# Designing a minibinder against a nuclear transport factor 2 family protein

The target is a nuclear transport factor 2 family protein from Rhodobacterales.

Target sequence: MGPTPAAAQQVLATYYAMLADHDLYNSRGQPLGDFCAVLQQDRANFHRFGRRHPSDQFDPIFTSREARARIPSICYMASGDAALPNQLARYGSVFVYVEIIGQNGWPTGVIVHQGAG

Starting binder sequence: MSAEEEVEEFAEERLKEISNSKELLEAYYELADKLIKAGAWAYILKAYAIYQKALEKIRRAERGESNGSN

Computed backbone of the complex, before any changes:
């Protein structure tokens, strides 16, 4: 381990996911109004509940509740605009490509791109 | 048991008991949960690399391919 600048970031993992169906609601059946909360719910459905869409991919980071709890605070759209949230709101689904960024396995960013199809 | 020992036990002992991808994934989930709860995030990617190598070995065996077979 050489010098460790605080800003050194690595891609820890990437995955594709369909945000749809059960991803749109919390466990109490209430709709989630925040895109990043939906992203968190998708990983809980994938890893904890085994509720997966055919195009959903595994990721090695958000396997536990503690790891998933970080998603809402570090998630952002790569484009910086609302295109993906608007598509999700309008059509009830959106296909995304997700980059998990961090240091030494610690996730510090979850960057959401439109999925390439 | 330390995070390093948990990963070594996974690689050297636990994998010997695993014969299919479902069991392998369950074992990875258990290990990852222990590492994260211990704050040992630096070991997650190492654990995942071990998981991926084991998964490839299982898939090759399912196709009739094997390193060191014959």
């Amino acid at each position: 381990m050489g010098p460790t600048p605080a800003a050194a970031q690595q891609v820890l993992a990437t995955y594709y996911a369909m945000l749809a169906d059960h991803d749109l609601y919390n466990s109490r059946g209430q709709p989630l109004g925040d895109f990043c909360a939906v992203l968190q719910q998708d990983r809980a459905n994938f890893h904890r509940f085994g509720r997966r869409h055919p195009s959903d991919q595994f990721d090695p980071i958000f396997t536990s509740r503690e790891a998933r709890a970080r998603i809402p605070s570090i998630c952002y759209m790569a484009s910086g605009d609302a295109a993906l949230p608007n598509q999700l709101a309008r059509y009830g689904s959106v296909f995304v490509y997700v980059e998990i960024i961090g240091q030494n396995g610690w996730p510090t960013g979850v960057i959401v791109h439109q999925g390439a199809g | 048991m330390s995070a390093e020992e948990e990963v070594e036990e996974f690689a050297e002992e636990r994998l010997k008991e695993i014969s299919n991808s479902k069991e392998l994934l369950e074992a990875y989930y258990e290990l990852a949960d222990k590492l994260i709860k211990a704050g040992a995030w630096a070991y997650i990617l190492k654990a995942y690399a071990i998981y991926q190598k084991a998964l490839e070995k299982i898939r090759r065996a399912e196709r009739g391919e094997s390193n060191g077979s014959n």

All structures here are computed, and each outcome comes from comparing predictions rather than measurements.

## The binder's aromatic residues and their neighbours

Problem: In the starting design, our baseline, binder Y29 hydrogen-bonds to target H47 and packs against H47, F58 and T63. Binder I44 grazes target P60 and I61. Should I prioritize Y29M with I44F?

Solution: No, predicted binding falls sharply. The variant has no reliable placement on the target, so its contacts are unknown. Losing tyrosine's ring and hydroxyl may be responsible, but so may the added bulk at 44.

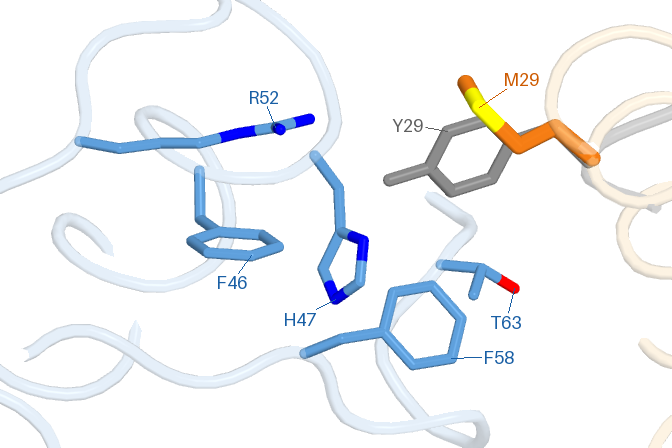
Y29M overlaid on the baseline pose, with the old side chain gray, the new one orange and target residues, including H47, F58 and T63, blue. Throughout, dashed lines are the polar contacts of just the one model drawn; the description keeps to bonds found in a majority of the models.

Problem: Binder W41 lies against target A67, G105, W106 and P107. Is W41F something I'd regret ordering?

Solution: Probably; modelled binding gets far worse, and no convincing complex emerges. Phenylalanine is still aromatic, but its single ring may be too small to span this patch.

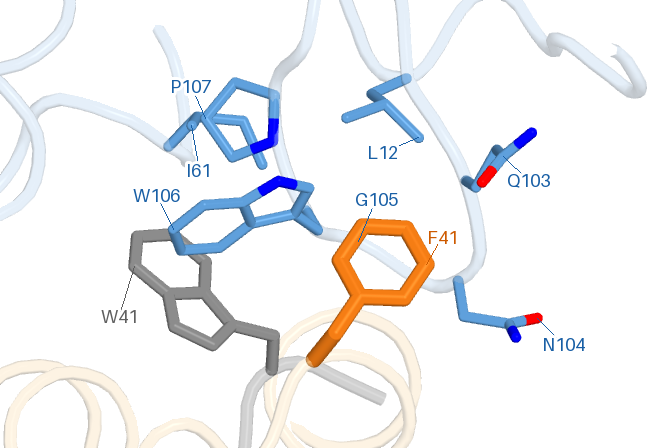
W41F on the baseline pose, near target G105, W106 and P107.

Problem: Binder Y29 hydrogen-bonds to target H47, and binder K37 rests against target E66. Is Y29F with K37M affinity-enhancing, affinity-reducing or affinity-neutral?

Solution: Strongly affinity-reducing, by prediction, with the binder's position left uncertain. Both changes roughly preserve shape while removing a polar group, suggesting that the hydroxyl, the positive charge or both matter.

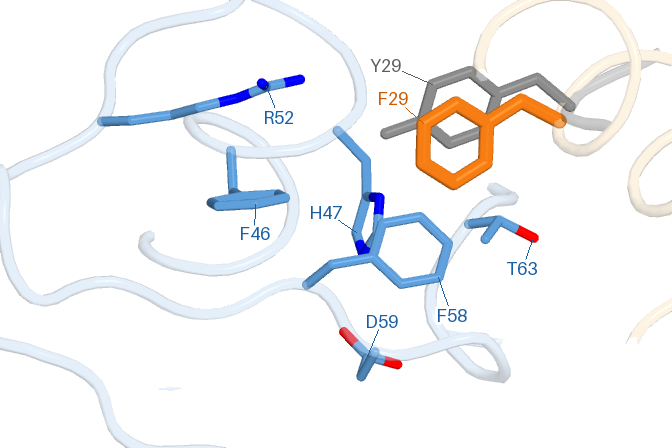
Y29F on the baseline pose, beside target H47, F58 and T63.

Problem: Binder K37 meets target E66, while binder W41 covers target A67 and G105 to P107. May I ask whether K37R with W41H is bad news?

Solution: Yes, expected binding is far weaker, and no dependable contacts can be read. Arginine keeps the charge, so the smaller, more polar histidine is the likelier cause, though neither change is isolated.

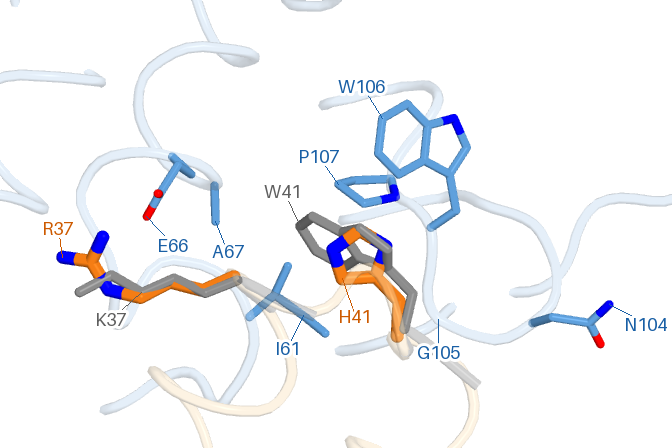
W41H and K37R on the baseline pose, with target E66, A67 and W106.

Problem: Binder I36 lightly touches target I61, T63, S64, E66 and A67, and binder K37 contacts target E66. Does I36K with K37H deserve priority?

Solution: No, predicted binding drops steeply, without a trustworthy bound arrangement. Lysine at 36 may bring a long, charged chain into a tight space, while histidine at 37 largely gives up the charge beside target E66.

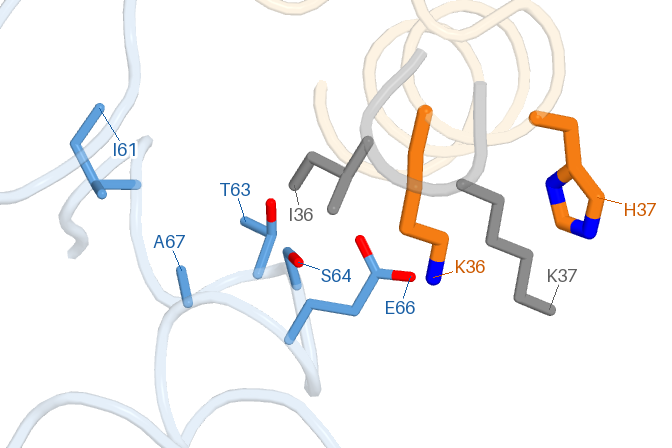
I36K and K37H near target I61, T63, S64, E66 and A67.

Problem: Binder N20 and G68 have no lasting target contact, whereas binder W41 sits on the patch around target W106. Would I regret ordering N20D, W41F and G68S together?

Solution: Probably; computed binding is much worse and the interface is unresolved. W41F does similar damage alone, and the other changes evidently fail to rescue it.

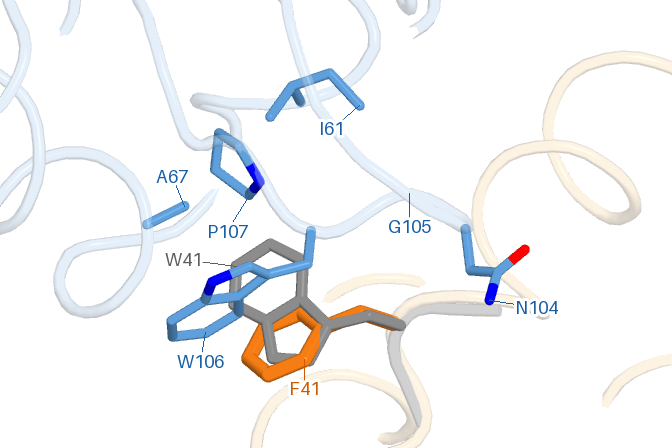
W41F on the baseline pose, beside target A67, G105, W106 and P107.

Problem: Binder Y28 and Y48 both pack against target F58 and P60, with Y28 also hydrogen-bonding to the P60 backbone. Binder Y29 bonds to target H47. How would you categorise Y28W, Y29R and Y48F together?

Solution: Heavily affinity-reducing in the prediction, which finds no secure fit. Altering three tyrosines probably disrupts the aromatic cluster around target F58, but their shares cannot be separated.

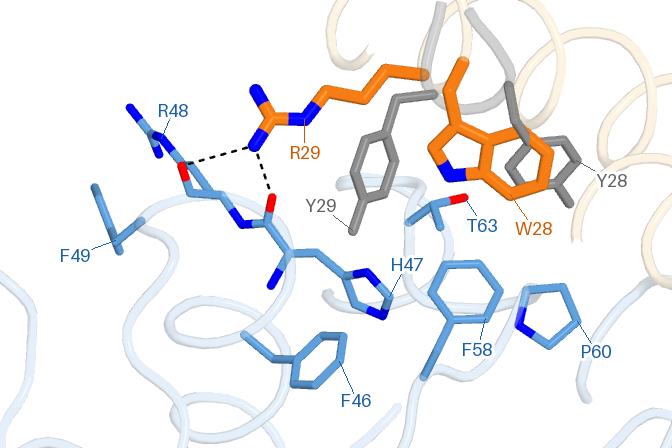
Y29R and Y28W with target H47, F58, P60 and T63.

## The surface around target L12, F58 and P60

Problem: Binder L45 makes a hydrophobic contact with target L12. Is L45F bad news for binding?

Solution: Yes, predicted binding is far poorer, and the binder cannot be placed with confidence. Phenylalanine is also hydrophobic, so the likely trouble is the shape of its larger, rigid ring.

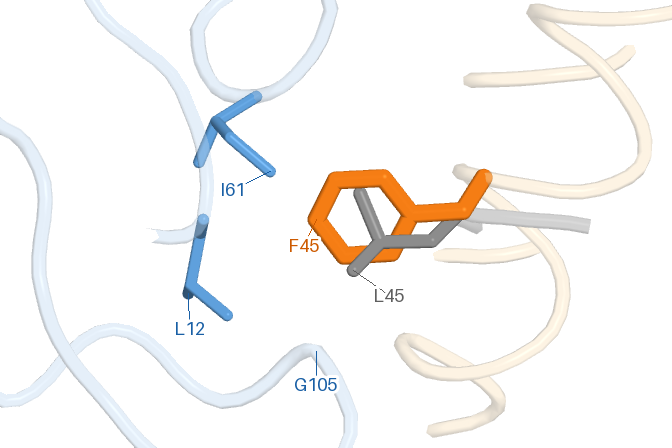
L45F near target L12, I61 and G105.

Problem: Binder L25 touches target F58, binder Y29 engages target H47, F58 and T63, and binder L45 meets target L12. Should I prioritize a variant with L25I, Y29R and L45M?

Solution: No, modelled binding falls a long way, leaving no credible contacts. Trading a ring for charged arginine is the most drastic change, although reshaping either leucine could also loosen the packing.

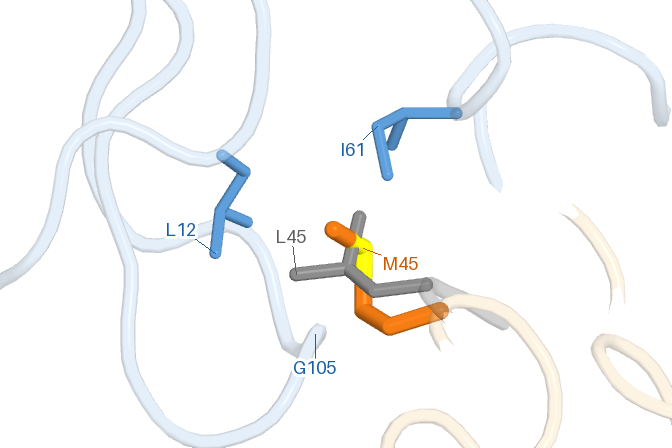
L45M on the baseline pose, near target L12, I61 and G105.

Problem: Binder Y28 and Y29 both contact target F58, and hydrogen-bond to target P60 and H47 respectively. Is Y28M with Y29H an order I'd regret?

Solution: Probably; expected binding gets much worse, with no settled complex. Methionine cannot replace a hydroxyl's hydrogen bond, and histidine may be too short to stand in for tyrosine.

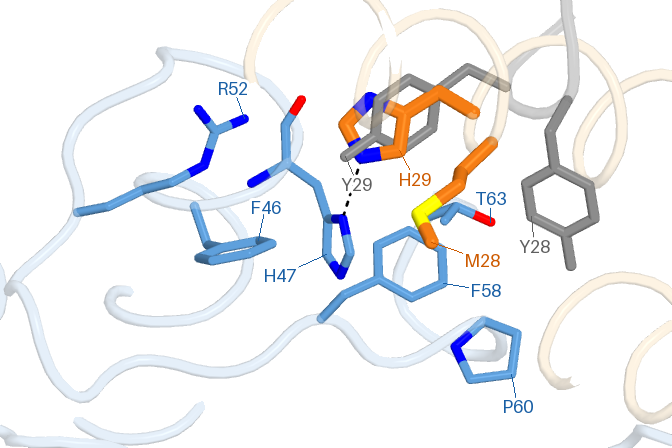
Y29H and Y28M beside target H47, F58, P60 and T63.

Problem: Binder Y48 leans on target F58 and P60. Does Y48D enhance affinity, reduce it or leave it alone?

Solution: It greatly reduces predicted affinity, and the binding geometry becomes uncertain. Short, charged aspartate probably loses the ring's packing and is costly to shield from water beside these nonpolar residues.

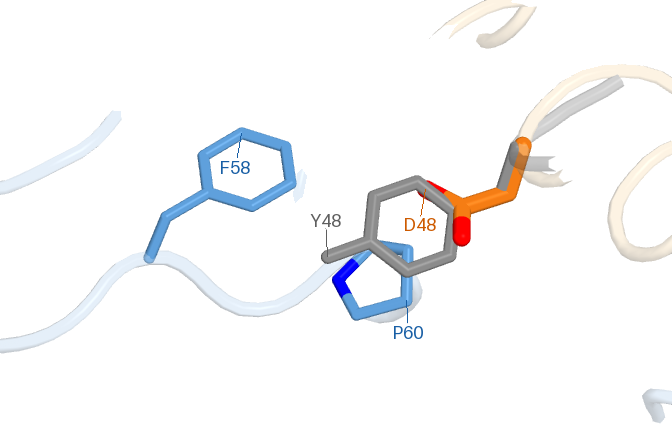
Y48D on the baseline pose, with target F58 and P60.

## Light contacts and the binder's periphery

Problem: Binder I36 skims target I61, T63, S64, E66 and A67. May I ask if I36Y is bad news?

Solution: Yes, computed binding is far weaker, with no reliable interface to inspect. A light contact need not mean spare room, and tyrosine may simply be too large here.

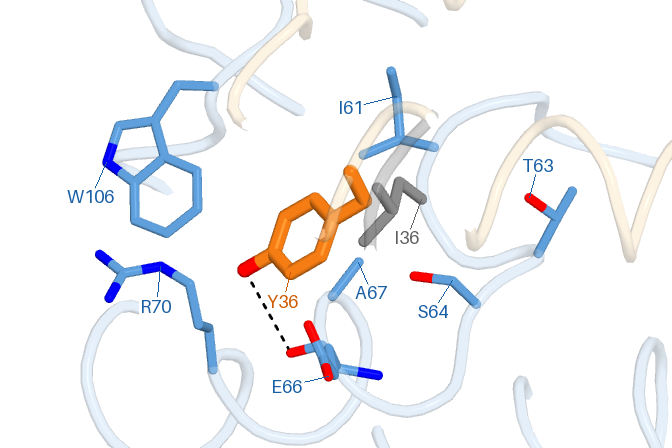
I36Y among target I61, T63, S64, E66, A67, R70 and W106.

Problem: Binder A32 just reaches target T63. Should A32L be high on my list to make?

Solution: No, predicted binding falls severely and the binder has no clear placement. Alanine's small size probably lets the binder's second helix lie close to the target, where leucine would push it away.

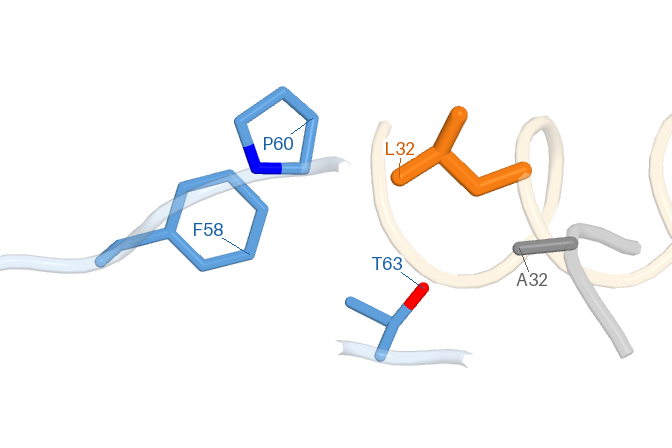
A32L near target F58, P60 and T63.

Problem: Binder A38 has no consistent target contact, and binder A42 shares a backbone-to-backbone hydrogen bond with target N104. Would I regret ordering A38S with A42Q?

Solution: No, the pair improves predicted binding and becomes the baseline. Binder Q42 keeps the backbone bond, and S38 still makes no lasting contact. The contacts therefore do not explain the gain, and neither change can take sole credit.

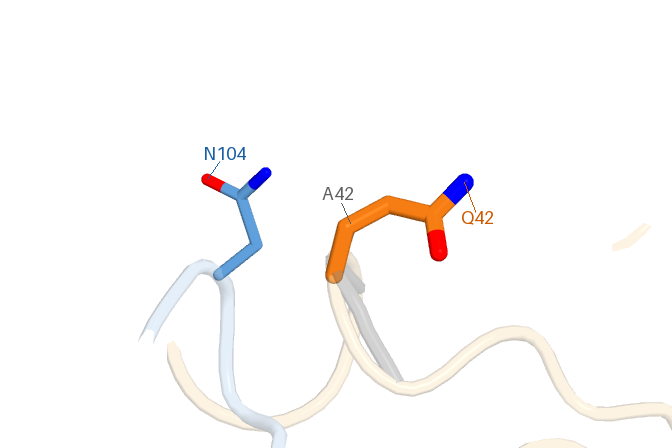
A42Q beside target N104.

Problem: Binder E6 in the first helix, N20 in a loop and K22 in the second helix all lack persistent target contacts. How would you categorise E6L, N20S and K22E together?

Solution: Affinity-enhancing, by prediction, and all three join the baseline. None of the new residues engages the target steadily either. An indirect effect on the binder's fold or charge distribution is possible, but the contacts offer no explanation.

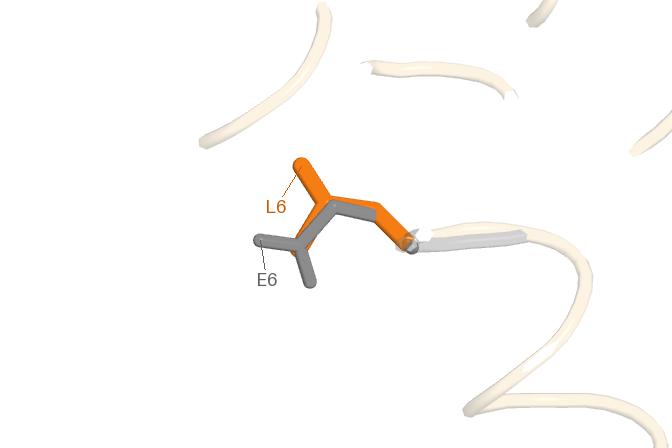
E6L, with no target residue near enough to draw.

## The helical face toward target E66 and F58

Problem: Binder I36 still only brushes target I61, T63, S64, E66 and A67. Is I36V bad news for binding?

Solution: No, it's good news: modelled binding improves, and this variant becomes the baseline. Binder V36 packs against target E66 and A67. Valine keeps isoleucine's branched, nonpolar character with one carbon fewer, which may let the helix seat more snugly.

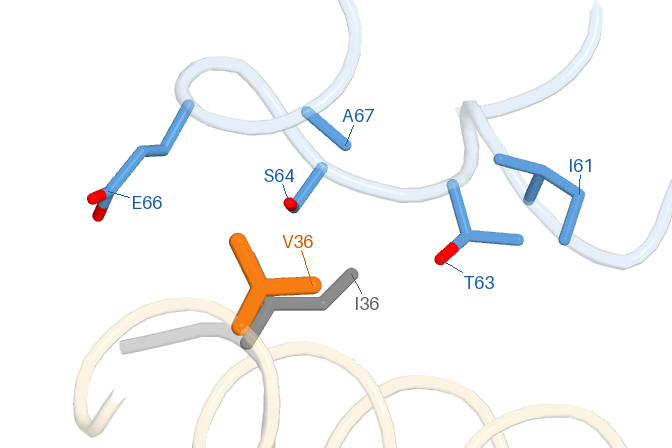
I36V with target I61, T63, S64, E66 and A67.

Problem: Binder V36 rests on target E66 and A67, binder K37 now only grazes target E66, and binder Y48 contacts target F58 and P60. Should I prioritize V36A, K37R and Y48N together?

Solution: No, predicted binding falls far below the baseline, with no convincing complex. Losing the ring at 48 is a plausible cause, as with Y48D, and alanine may also be too small at 36.

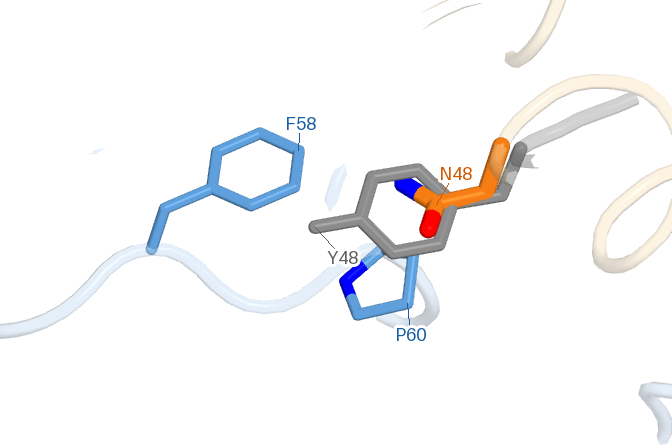
Y48N beside target F58 and P60.

Problem: Binder Y28 lies against target F58 and P60 and bonds to the P60 backbone, while binder K37 skims target E66. Is Y28G with K37R something I'd regret ordering?

Solution: Probably; computed binding is far worse and the contacts are indeterminate. Glycine removes the whole side chain and tends to weaken helices, which could suffice, though K37R may contribute.

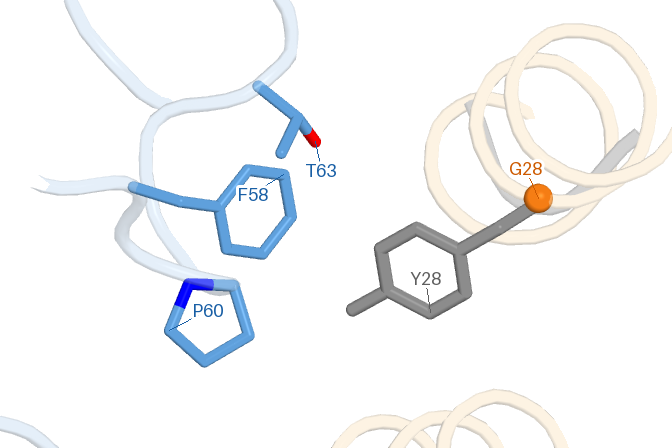
Y28G on the baseline pose, near target F58, P60 and T63.

Problem: Binder Y28 and Y29 pack around target F58 and hydrogen-bond to target P60 and H47. Is Y28K with Y29L affinity-enhancing, affinity-reducing or affinity-neutral?

Solution: Sharply affinity-reducing in the prediction, with no dependable bound structure. Neither lysine nor leucine offers a flat ring tipped with a hydroxyl, so both packing and hydrogen bonding probably suffer.

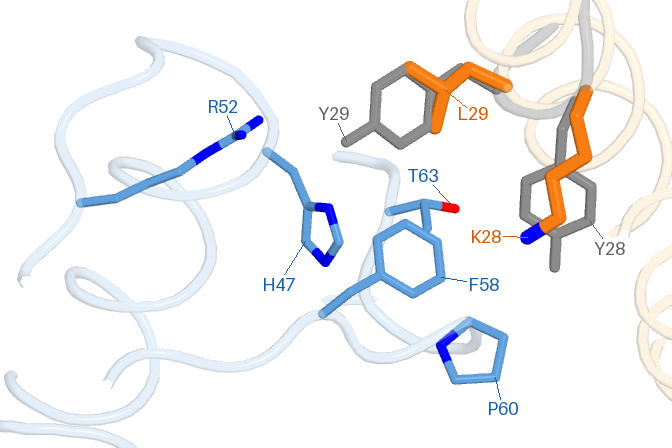
Y28K and Y29L on the baseline pose, with target H47, F58, P60 and T63.

## The whole interface

The best design carries E6L, N20S, K22E, I36V, A38S and A42Q. Its interface is confidently modelled, and its predicted binding is far better than the starting design's.

Final binder sequence: MSAEELVEEFAEERLKEISSSEELLEAYYELADKLVKSGAWQYILKAYAIYQKALEKIRRAERGESNGSN

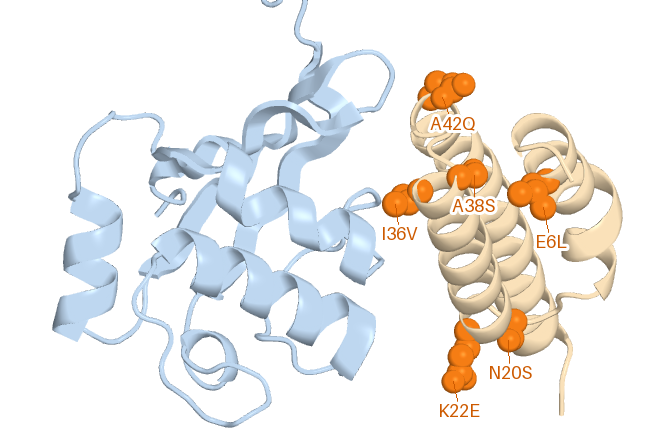
The final complex, with the target pale blue, the binder pale orange and side chains that differ from the start as orange spheres.

The predictions favor a binder that surrounds target F58 with L25, Y28, Y29 and Y48. Tyrosine seems to suit binder positions 28 and 29 because it combines packing with hydrogen bonds to the target's P60 backbone and H47, although neither position is changed alone. On the binder's third helix, they favor a large ring, W41, across target A67 and G105 to P107, and a leucine at 45 against target L12.

Between these anchors, compact side chains fare best: binder A32 near target T63, and binder V36 against target E66 and A67. In the final model, binder D33 also packs against target S64 and binder Q42 against target N104, though their individual value is unknown. The peripheral changes help only as tested, in groups.

The predictions argue against adding bulk at binder positions 32, 36 or 45, shrinking the ring at 41, or replacing the three contacting tyrosines. Even a conservative-looking change such as W41F carries a large predicted cost.